# Recognizing the helical face of a bacterial plasmid stabilization protein

A helical surface that mixes hydrocarbon with charge poses a double problem: a binder must cover the nonpolar side chains without stranding their polar neighbors. Here the target was a bacterial plasmid stabilization protein and the binder an antibody Fv. Nothing was assayed; all structures and effects on binding were model predictions.

Target: MNSAKFDPEAQAEFLSAVMYYEKCQEGLGRRFRLLVESAVQKIVESPFIYRTLKAPFRRYLLPKFPYSIIYSIEPDHIRIIAVAHNKRKPGYWSNRFQNLQKSSDK

Starting Fv: VH: QVQLQQSGAELAKPGASVNLSCKASGYTFTLFLMHWVKQRPGQGLEWIGYIYAAKGIISYNQQFKDKATLTADKSSSTAYMQLSRLTYEDSSVYYCARTLTADPSNLFALGVWGTGTTVTVSS VL: DVLMTQIPLSLPVSLGDQASISCRSSQNLSLFDWFTYHEWYLQKPGQSPKLLIYKDSNRASGVPDRFSGSGSGTDFTLKISRVEAEDLGVYYCFQGDVLSLTFGSGTKLEIK

The predicted pose of the binder on its target:
Amino acid sequence: MNSAKFDPEAQAEFLSAVMYYEKCQEGLGRRFRLLVESAVQKIVESPFIYRTLKAPFRRYLLPKFPYSIIYSIEPDHIRIIAVAHNKRKPGYWSNRFQNLQKSSDK
Amino acid sequence: QVQLQQSGAELAKPGASVNLSCKASGYTFTLFLMHWVKQRPGQGLEWIGYIYAAKGIISYNQQFKDKATLTADKSSSTAYMQLSRLTYEDSSVYYCARTLTADPSNLFALGVWGTGTTVTVSS
Amino acid sequence: DVLMTQIPLSLPVSLGDQASISCRSSQNLSLFDWFTYHEWYLQKPGQSPKLLIYKDSNRASGVPDRFSGSGSGTDFTLKISRVEAEDLGVYYCFQGDVLSLTFGSGTKLEIK
């Protein structure tokens, strides 16, 4: 099954970015959301075609916004590790890979 | 104890403006969203907007964008709503409501409610 | 914008009955199920609304376990396993995300 799951930190980054852009201009947060949703659908459809960073991390560069989707390919889903602003320190999200397994029951 | 103390009833004439206040206590005011909700007599709830003082974010229901103005005073831990160009349709109880937690995953669970402020618009 | 429809508008019950209230949104707001929240509120006569259920199925602090929420997509249900007198009032569903927040029309739970 090809689905995507966001890390909690990636959820927070996404929500914060949507709120930020909507404050900048009405409707801009909605455009950002739709582009991220489209990006995640494309990643799920073709997870291996986008740029490999350092294993296991891959990057989808978002059009029109200075953001990237950082993800990894898991046996049964796509893990969205970060919704990262391109100007943040490269690899700031790298320790998140180890922390997914905390007492989460979904 | 977390509390939201709303200002007293307002009587106003059509065309006037009123300012409603919601004083927060028992928590760090700037870390939580404060929402405002309208309820006309015998009617349901209508979401007006929220203010998130920590990041300077204000969001309005489009239907209220030209009616309501949300502000906050961080030093007094007080949220304000100004209703402008009042009409009879603005006669309602207005609630402030705080989110359950500061956690972004719970931004819209309205866990703490004020007692409401009645606004009556009459000639 | 999103229309939230509650069914029924009025729900007469006897004490001890099971009650079920449905809420339907006119559209999904997001492809991500965690992006959009569904909640249930109770407003008792003369009181402010009170949060009962958040994130579809989580009971707020102090809410009895006879209340349960479920649902997905556009369809959401609140169930009360044994109605008590303190449960009477108007129930509102709510759908929200950072871009769009809407209350349902309300369901009045009242004694037959």

Numbering runs sequentially along each chain. Binder residues are marked VH or VL, and unmarked residues belong to the target.

Initially, VL F32, W34 and F35 of CDR-L1 covered a patch around F6, F14 and L15. CDR-L3 lay against V18, VH I57 met M19, and framework residue VH K65 formed a salt bridge with E26. Each variant was compared with the template, the best design up to that point.

## 1. VL S30Q

One would expect the VL S30Q variant to bind more weakly than the template. This CDR-L1 serine had hydrogen-bonded to E37, whereas the variant could not be placed reliably. Glutamine also donates hydrogen bonds, but its longer reach may have suited the spacing poorly.

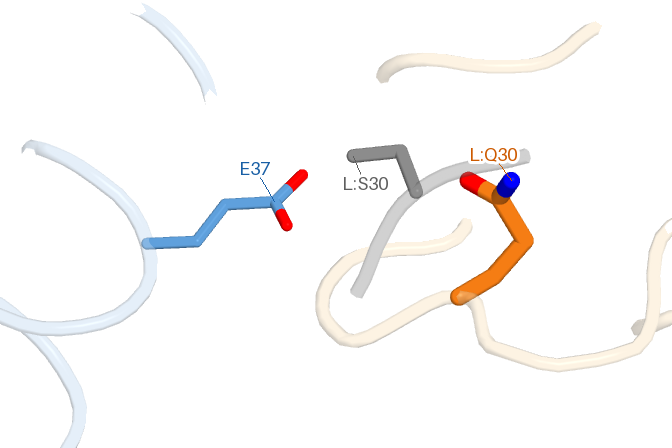
VL S30Q overlaid on the earlier pose near E37, with the old side chain gray, the new one orange and target residues blue. Here and below, any dashes link polar atoms that lie close in one sampled model; the text goes by what most predictions agree on, which may be fewer bonds.

## 2. VH S105N

VH S105N against the template: the predicted advantage went to the variant. The CDR-H3 serine had made no lasting contact, while asparagine brushed P8, Q11, A12 and L15. Its extra length probably brought a polar group within reach of the helix. This became the template.

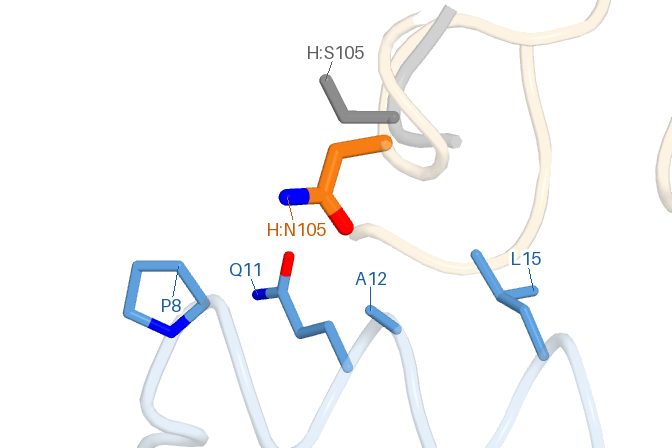
VH S105N beside P8, Q11, A12 and L15.

## 3. VH I57F, VH P104I, VL L31T

With VH I57F, VH P104I and VL L31T, the modelled grip loosened greatly. The original residues had met M19, grazed L15 and rested against E37 and Q41, respectively. No dependable complex emerged, leaving the responsible replacement unidentified.

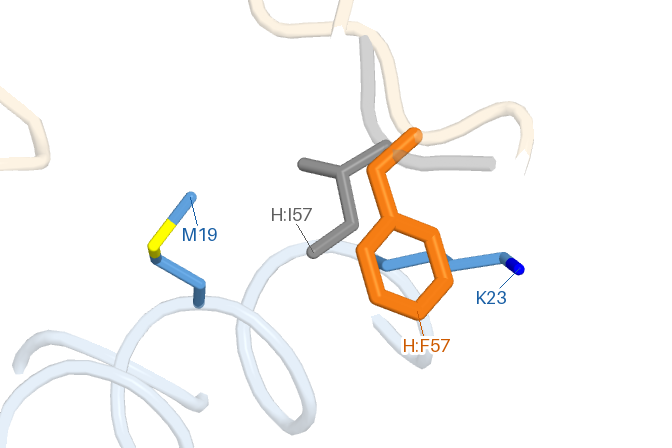
VH I57F overlaid on the earlier pose near M19 and K23.

## 4. VH G56D, VL L31Q, VL D56V

VH G56D, VL L31Q and VL D56V together were flagged for a possible affinity loss in the model. The VH G56 backbone bond to K23 disappeared, VL Q31 only skimmed E37, and VL position 56 remained out of contact. The binder shifted, gaining a VL D97 salt bridge to R33 but separating VL F32 from V36 and VL W34 from L15. The ion pair apparently did not repay those losses.

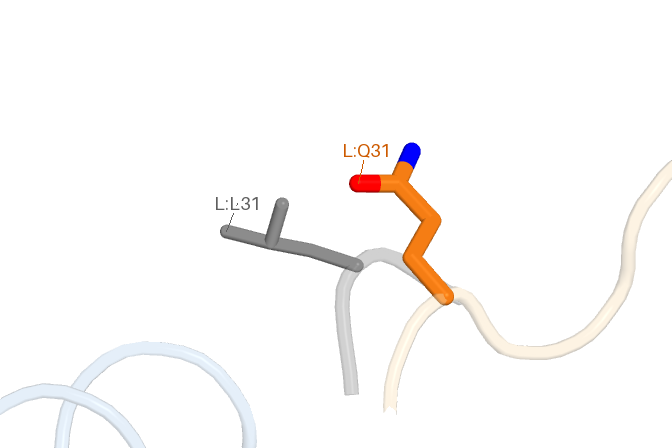
VL L31Q with the old binder overlaid on the new pose, and no target residue near enough to draw.

## 5. VL F32E, VL W34L, VL V98T

The variant carrying VL F32E, W34L and V98T looked like a far worse binder in the prediction. VL F32 had nestled among F6, F14, V36, E37 and V40, VL W34 had covered the adjoining patch, and VL V98 had met L15, V18 and M19. No credible arrangement remained. Losing nonpolar surface while placing a carboxylate near E37 was plausibly costly.

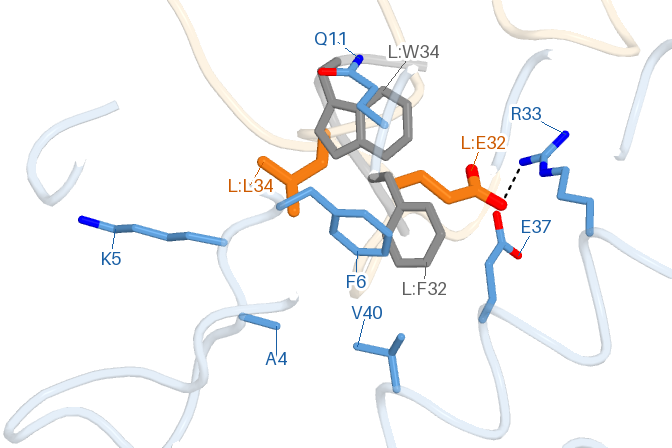
VL F32E and W34L with target residues including F6, Q11, R33, E37 and V40.

## 6. VH K55R, VL S30R, VL F35Y

Combining VH K55R with VL S30R and F35Y was expected to weaken binding sharply. VH K55 had grazed K23, VL S30 had bonded to E37, and VL F35 had lain against F14, L15 and R33. The variant's placement was uncertain. Arginine's bulk or a buried tyrosine hydroxyl could have interfered, but neither was tested alone.

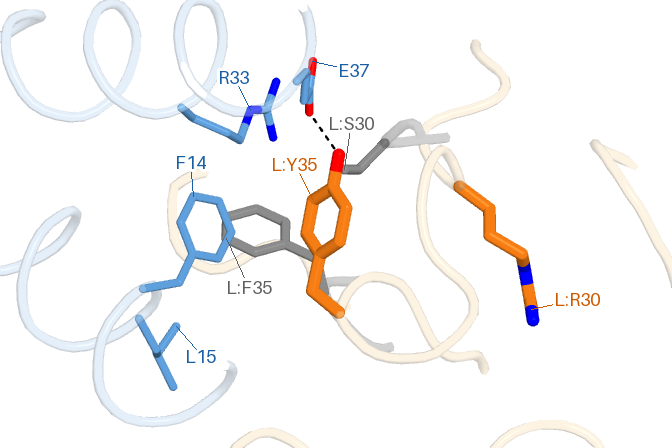
VL F35Y and S30R near F14, L15, R33 and E37.

## 7. VH I57R, VL F32P, VL F35I

VH I57R with VL F32P and F35I left the template a large predicted advantage. The model found no convincing fit. Arginine put charge where isoleucine had met M19, and CDR-L1 lost both rings flanking F14. Proline may also have distorted that loop.

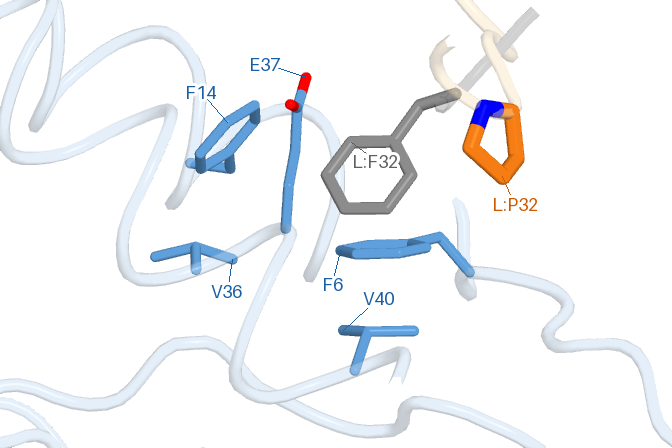
VL F32P overlaid on the earlier pose among F6, F14, V36, E37 and V40.

## 8. VH L33A, VH I57F, VH P104I

The computed grip tightened with VH L33A, I57F and P104I. VH F57 reached E22 as well as M19, and VH I104 spread over A12, L15, S16 and M19, where proline had only grazed L15. VH K55 gained a hydrogen bond to S16 and contact with M19, and VH N105 bonded to the A12 backbone, although VL L99 left G29.

VH position 33, in CDR-H1, made no steady contact before or after. Since the other replacements also occurred in variant 3, either VH L33A helped accommodate them or VL L31T had been harmful there. All three were carried into the new template.

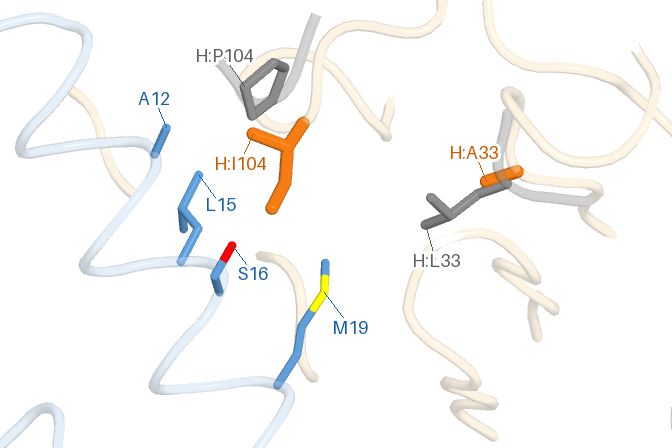
VH P104I and L33A, shown with A12, L15, S16 and M19.

## 9. VH F57V, VH I104Y, VL F32L

The model flagged VH F57V, VH I104Y and VL F32L for a possible severe loss of affinity. No trustworthy geometry was obtained. Smaller side chains replaced the rings at M19 and F14, while a bulky tyrosine replaced the isoleucine beside A12. Hydrophobicity without matching shape was probably insufficient.

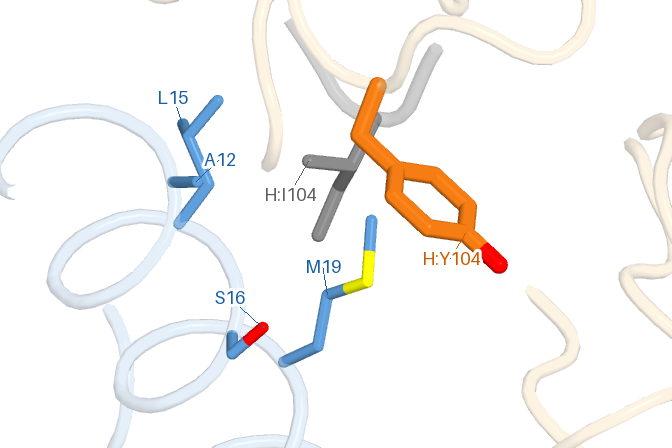
VH I104Y overlaid on the earlier pose near A12, L15, S16 and M19.

## 10. VH Y52A, VH I104P, VL S30E

With VH Y52A, VH I104P and VL S30E, the predicted binder looked worse than the template. All three positions lost contact, including VH Y52's with M19. Hydrogen bonds from VH K55, VH N105 and the VL L31 backbone also vanished, though VL D97 paired with R33. Unlike serine, a charged glutamate cannot donate a hydrogen bond to E37 and would likely repel it.

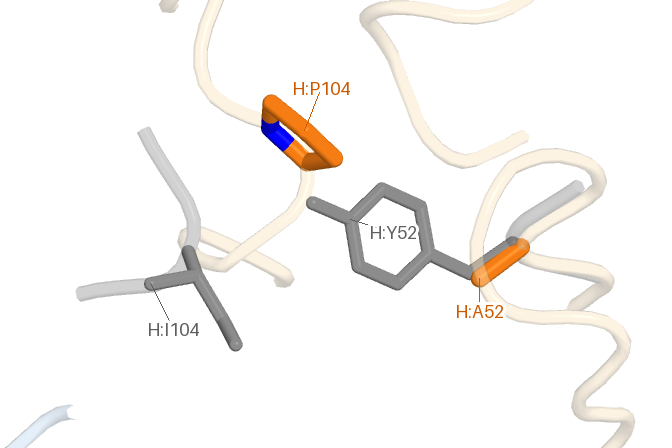
VH I104P and Y52A with the old binder overlaid on the new pose, and no target residue within drawing range.

## 11. VH Y52W, VH G56I, VL F32Y

One would expect VH Y52W, VH G56I and VL F32Y together to bind far more weakly. Tryptophan retained M19, but isoleucine lost glycine's backbone bond to K23, which VH F57 now touched. VL Y32 kept F6, F14 and E37 while losing V36 and V40, suggesting that its hydroxyl suited that nonpolar corner poorly. The VH bonds to S16 and A12 also disappeared.

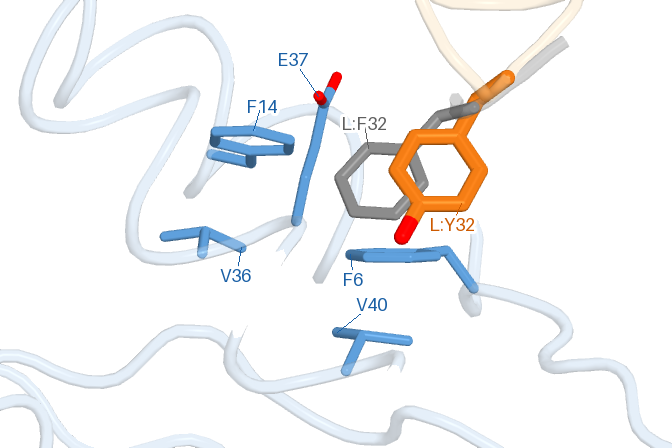
VL F32Y among F6, F14, V36, E37 and V40.

## 12. VH I104A

Between VH I104A and the template, the prediction favored the template. Alanine merely brushed M19, abandoning A12, L15 and S16. VH F57 gained K23, but VH Y52 left M19 and VH N105 lost its bond to A12. This lone replacement suggested that isoleucine both covered the helix and steadied its neighbors.

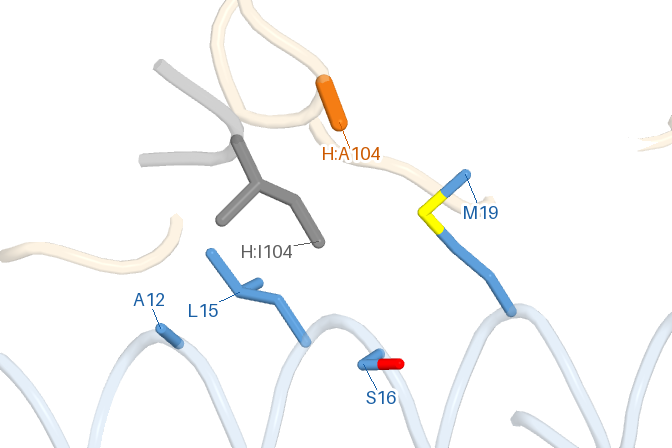
VH I104A facing A12, L15, S16 and M19.

## 13. VH Y50V

VH Y50V loosened the modelled grip. The CDR-H2 tyrosine had only grazed M19, and valine made no steady contact. So small a change hardly explained the result; the ring may have supported nearby loops.

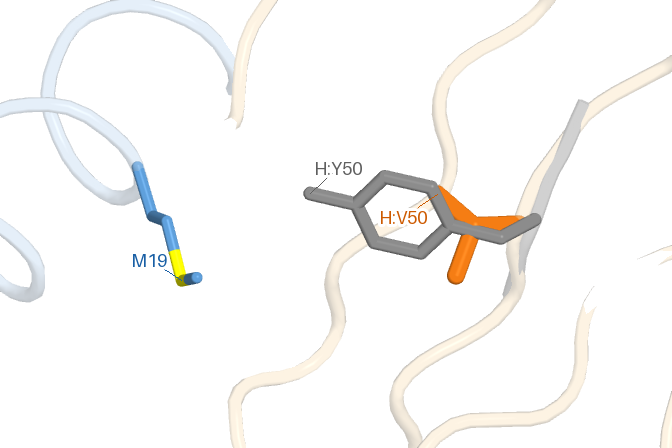
VH Y50V near M19.

## 14. VH A53T, VH G56D, VL L29F

VH A53T, VH G56D and VL L29F were jointly flagged for a possible affinity gain in the model. VH position 53 stayed out of contact, and VH D56 only skimmed K23, losing glycine's backbone bond. VL F29 made a backbone bond to R33 that leucine had made initially but lacked in the template. Loop positioning or attraction between aspartate and lysine may have helped, though credit could not be assigned. This became the template.

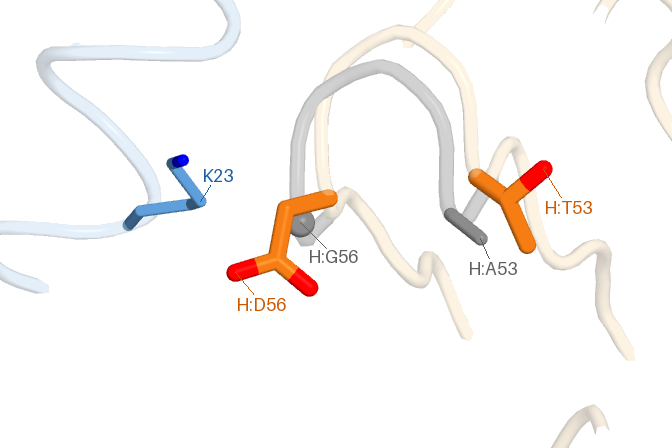
VH G56D and A53T, shown with K23.

## 15. VH Y50K, VH N105Y, VL F29S

The VH Y50K, VH N105Y and VL F29S variant looked like a worse binder by computation. Lysine lost the light contact with M19, and serine the bond to R33. VH Y105 retained Q11 and added L15, but where asparagine had bonded to the P8 and A12 backbones, it held only P8. VH Y52 and K55 also left M19, and the S16 bond broke, consistent with a less well supported CDR-H2.

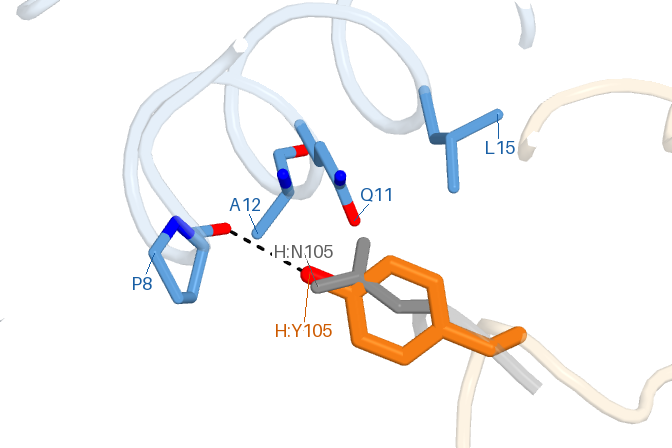
VH N105Y beside P8, Q11, A12 and L15.

## 16. VL L31Q

The VL L31Q variant was expected to bind about as tightly as the template, which was retained. Glutamine still lay against E37, though contact with Q41 and the backbone bond to E37 were lost. This polar margin apparently tolerated either residue.

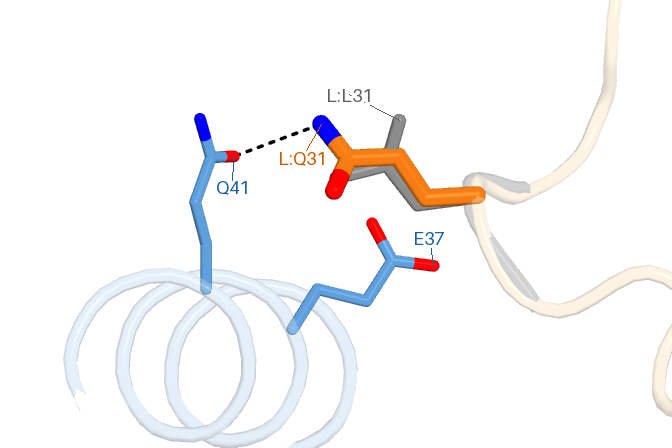
VL L31Q near E37 and Q41.

## 17. VH K55R, VH I104V, VL L31F

Against VH K55R, VH I104V and VL L31F, the template held the predicted advantage. Arginine preserved S16 and M19 but lost the backbone bond to K23. The shorter valine relinquished S16 and M19, and phenylalanine added V40 but lost the backbone bond to E37. The added contact apparently did not compensate.

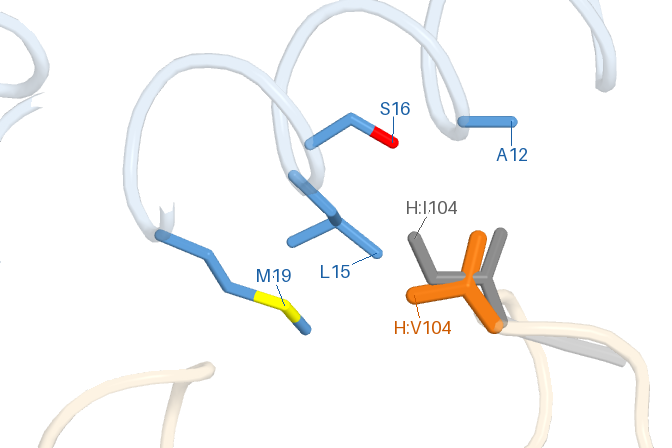
VH I104V facing A12, L15, S16 and M19.

## What the target asks of a binder

Variant 14 was the best overall, carrying VH L33A, A53T, G56D, I57F, P104I and S105N with VL L29F. It was predicted to bind far better than the starting Fv, with moderate confidence in the interface.

Final Fv: VH: QVQLQQSGAELAKPGASVNLSCKASGYTFTLFAMHWVKQRPGQGLEWIGYIYTAKDFISYNQQFKDKATLTADKSSSTAYMQLSRLTYEDSSVYYCARTLTADINNLFALGVWGTGTTVTVSS VL: DVLMTQIPLSLPVSLGDQASISCRSSQNFSLFDWFTYHEWYLQKPGQSPKLLIYKDSNRASGVPDRFSGSGSGTDFTLKISRVEAEDLGVYYCFQGDVLSLTFGSGTKLEIK

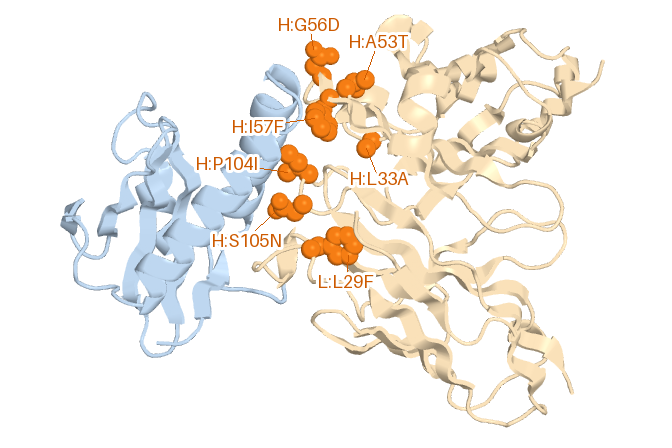
The final complex, with the target pale blue, the binder pale orange and side chains differing from the start as orange spheres.

The predictions favored two nonpolar anchors. VL F32, W34 and F35 supplied aromatic cover around F6, F14 and L15, while VH I104, Y52 and F57 gathered around M19. Between them, VL V98 and L99 covered L15, M19 and V18. At the edges, the preferred donors were compact: VH N105 for the P8 and A12 backbones and VL S30 for E37. VH K55 bonded to S16, and VH K65 paired with E26.

The clearest changes to avoid, each tested alone, were shrinking VH I104 to alanine or VH Y50 to valine, and lengthening VL S30 to glutamine. Every variant altering the CDR-L1 aromatic trio was predicted to bind far worse, although always with other replacements present. Overall, the model favored closely fitted hydrocarbon at the center, bordered by polar groups of the appropriate reach.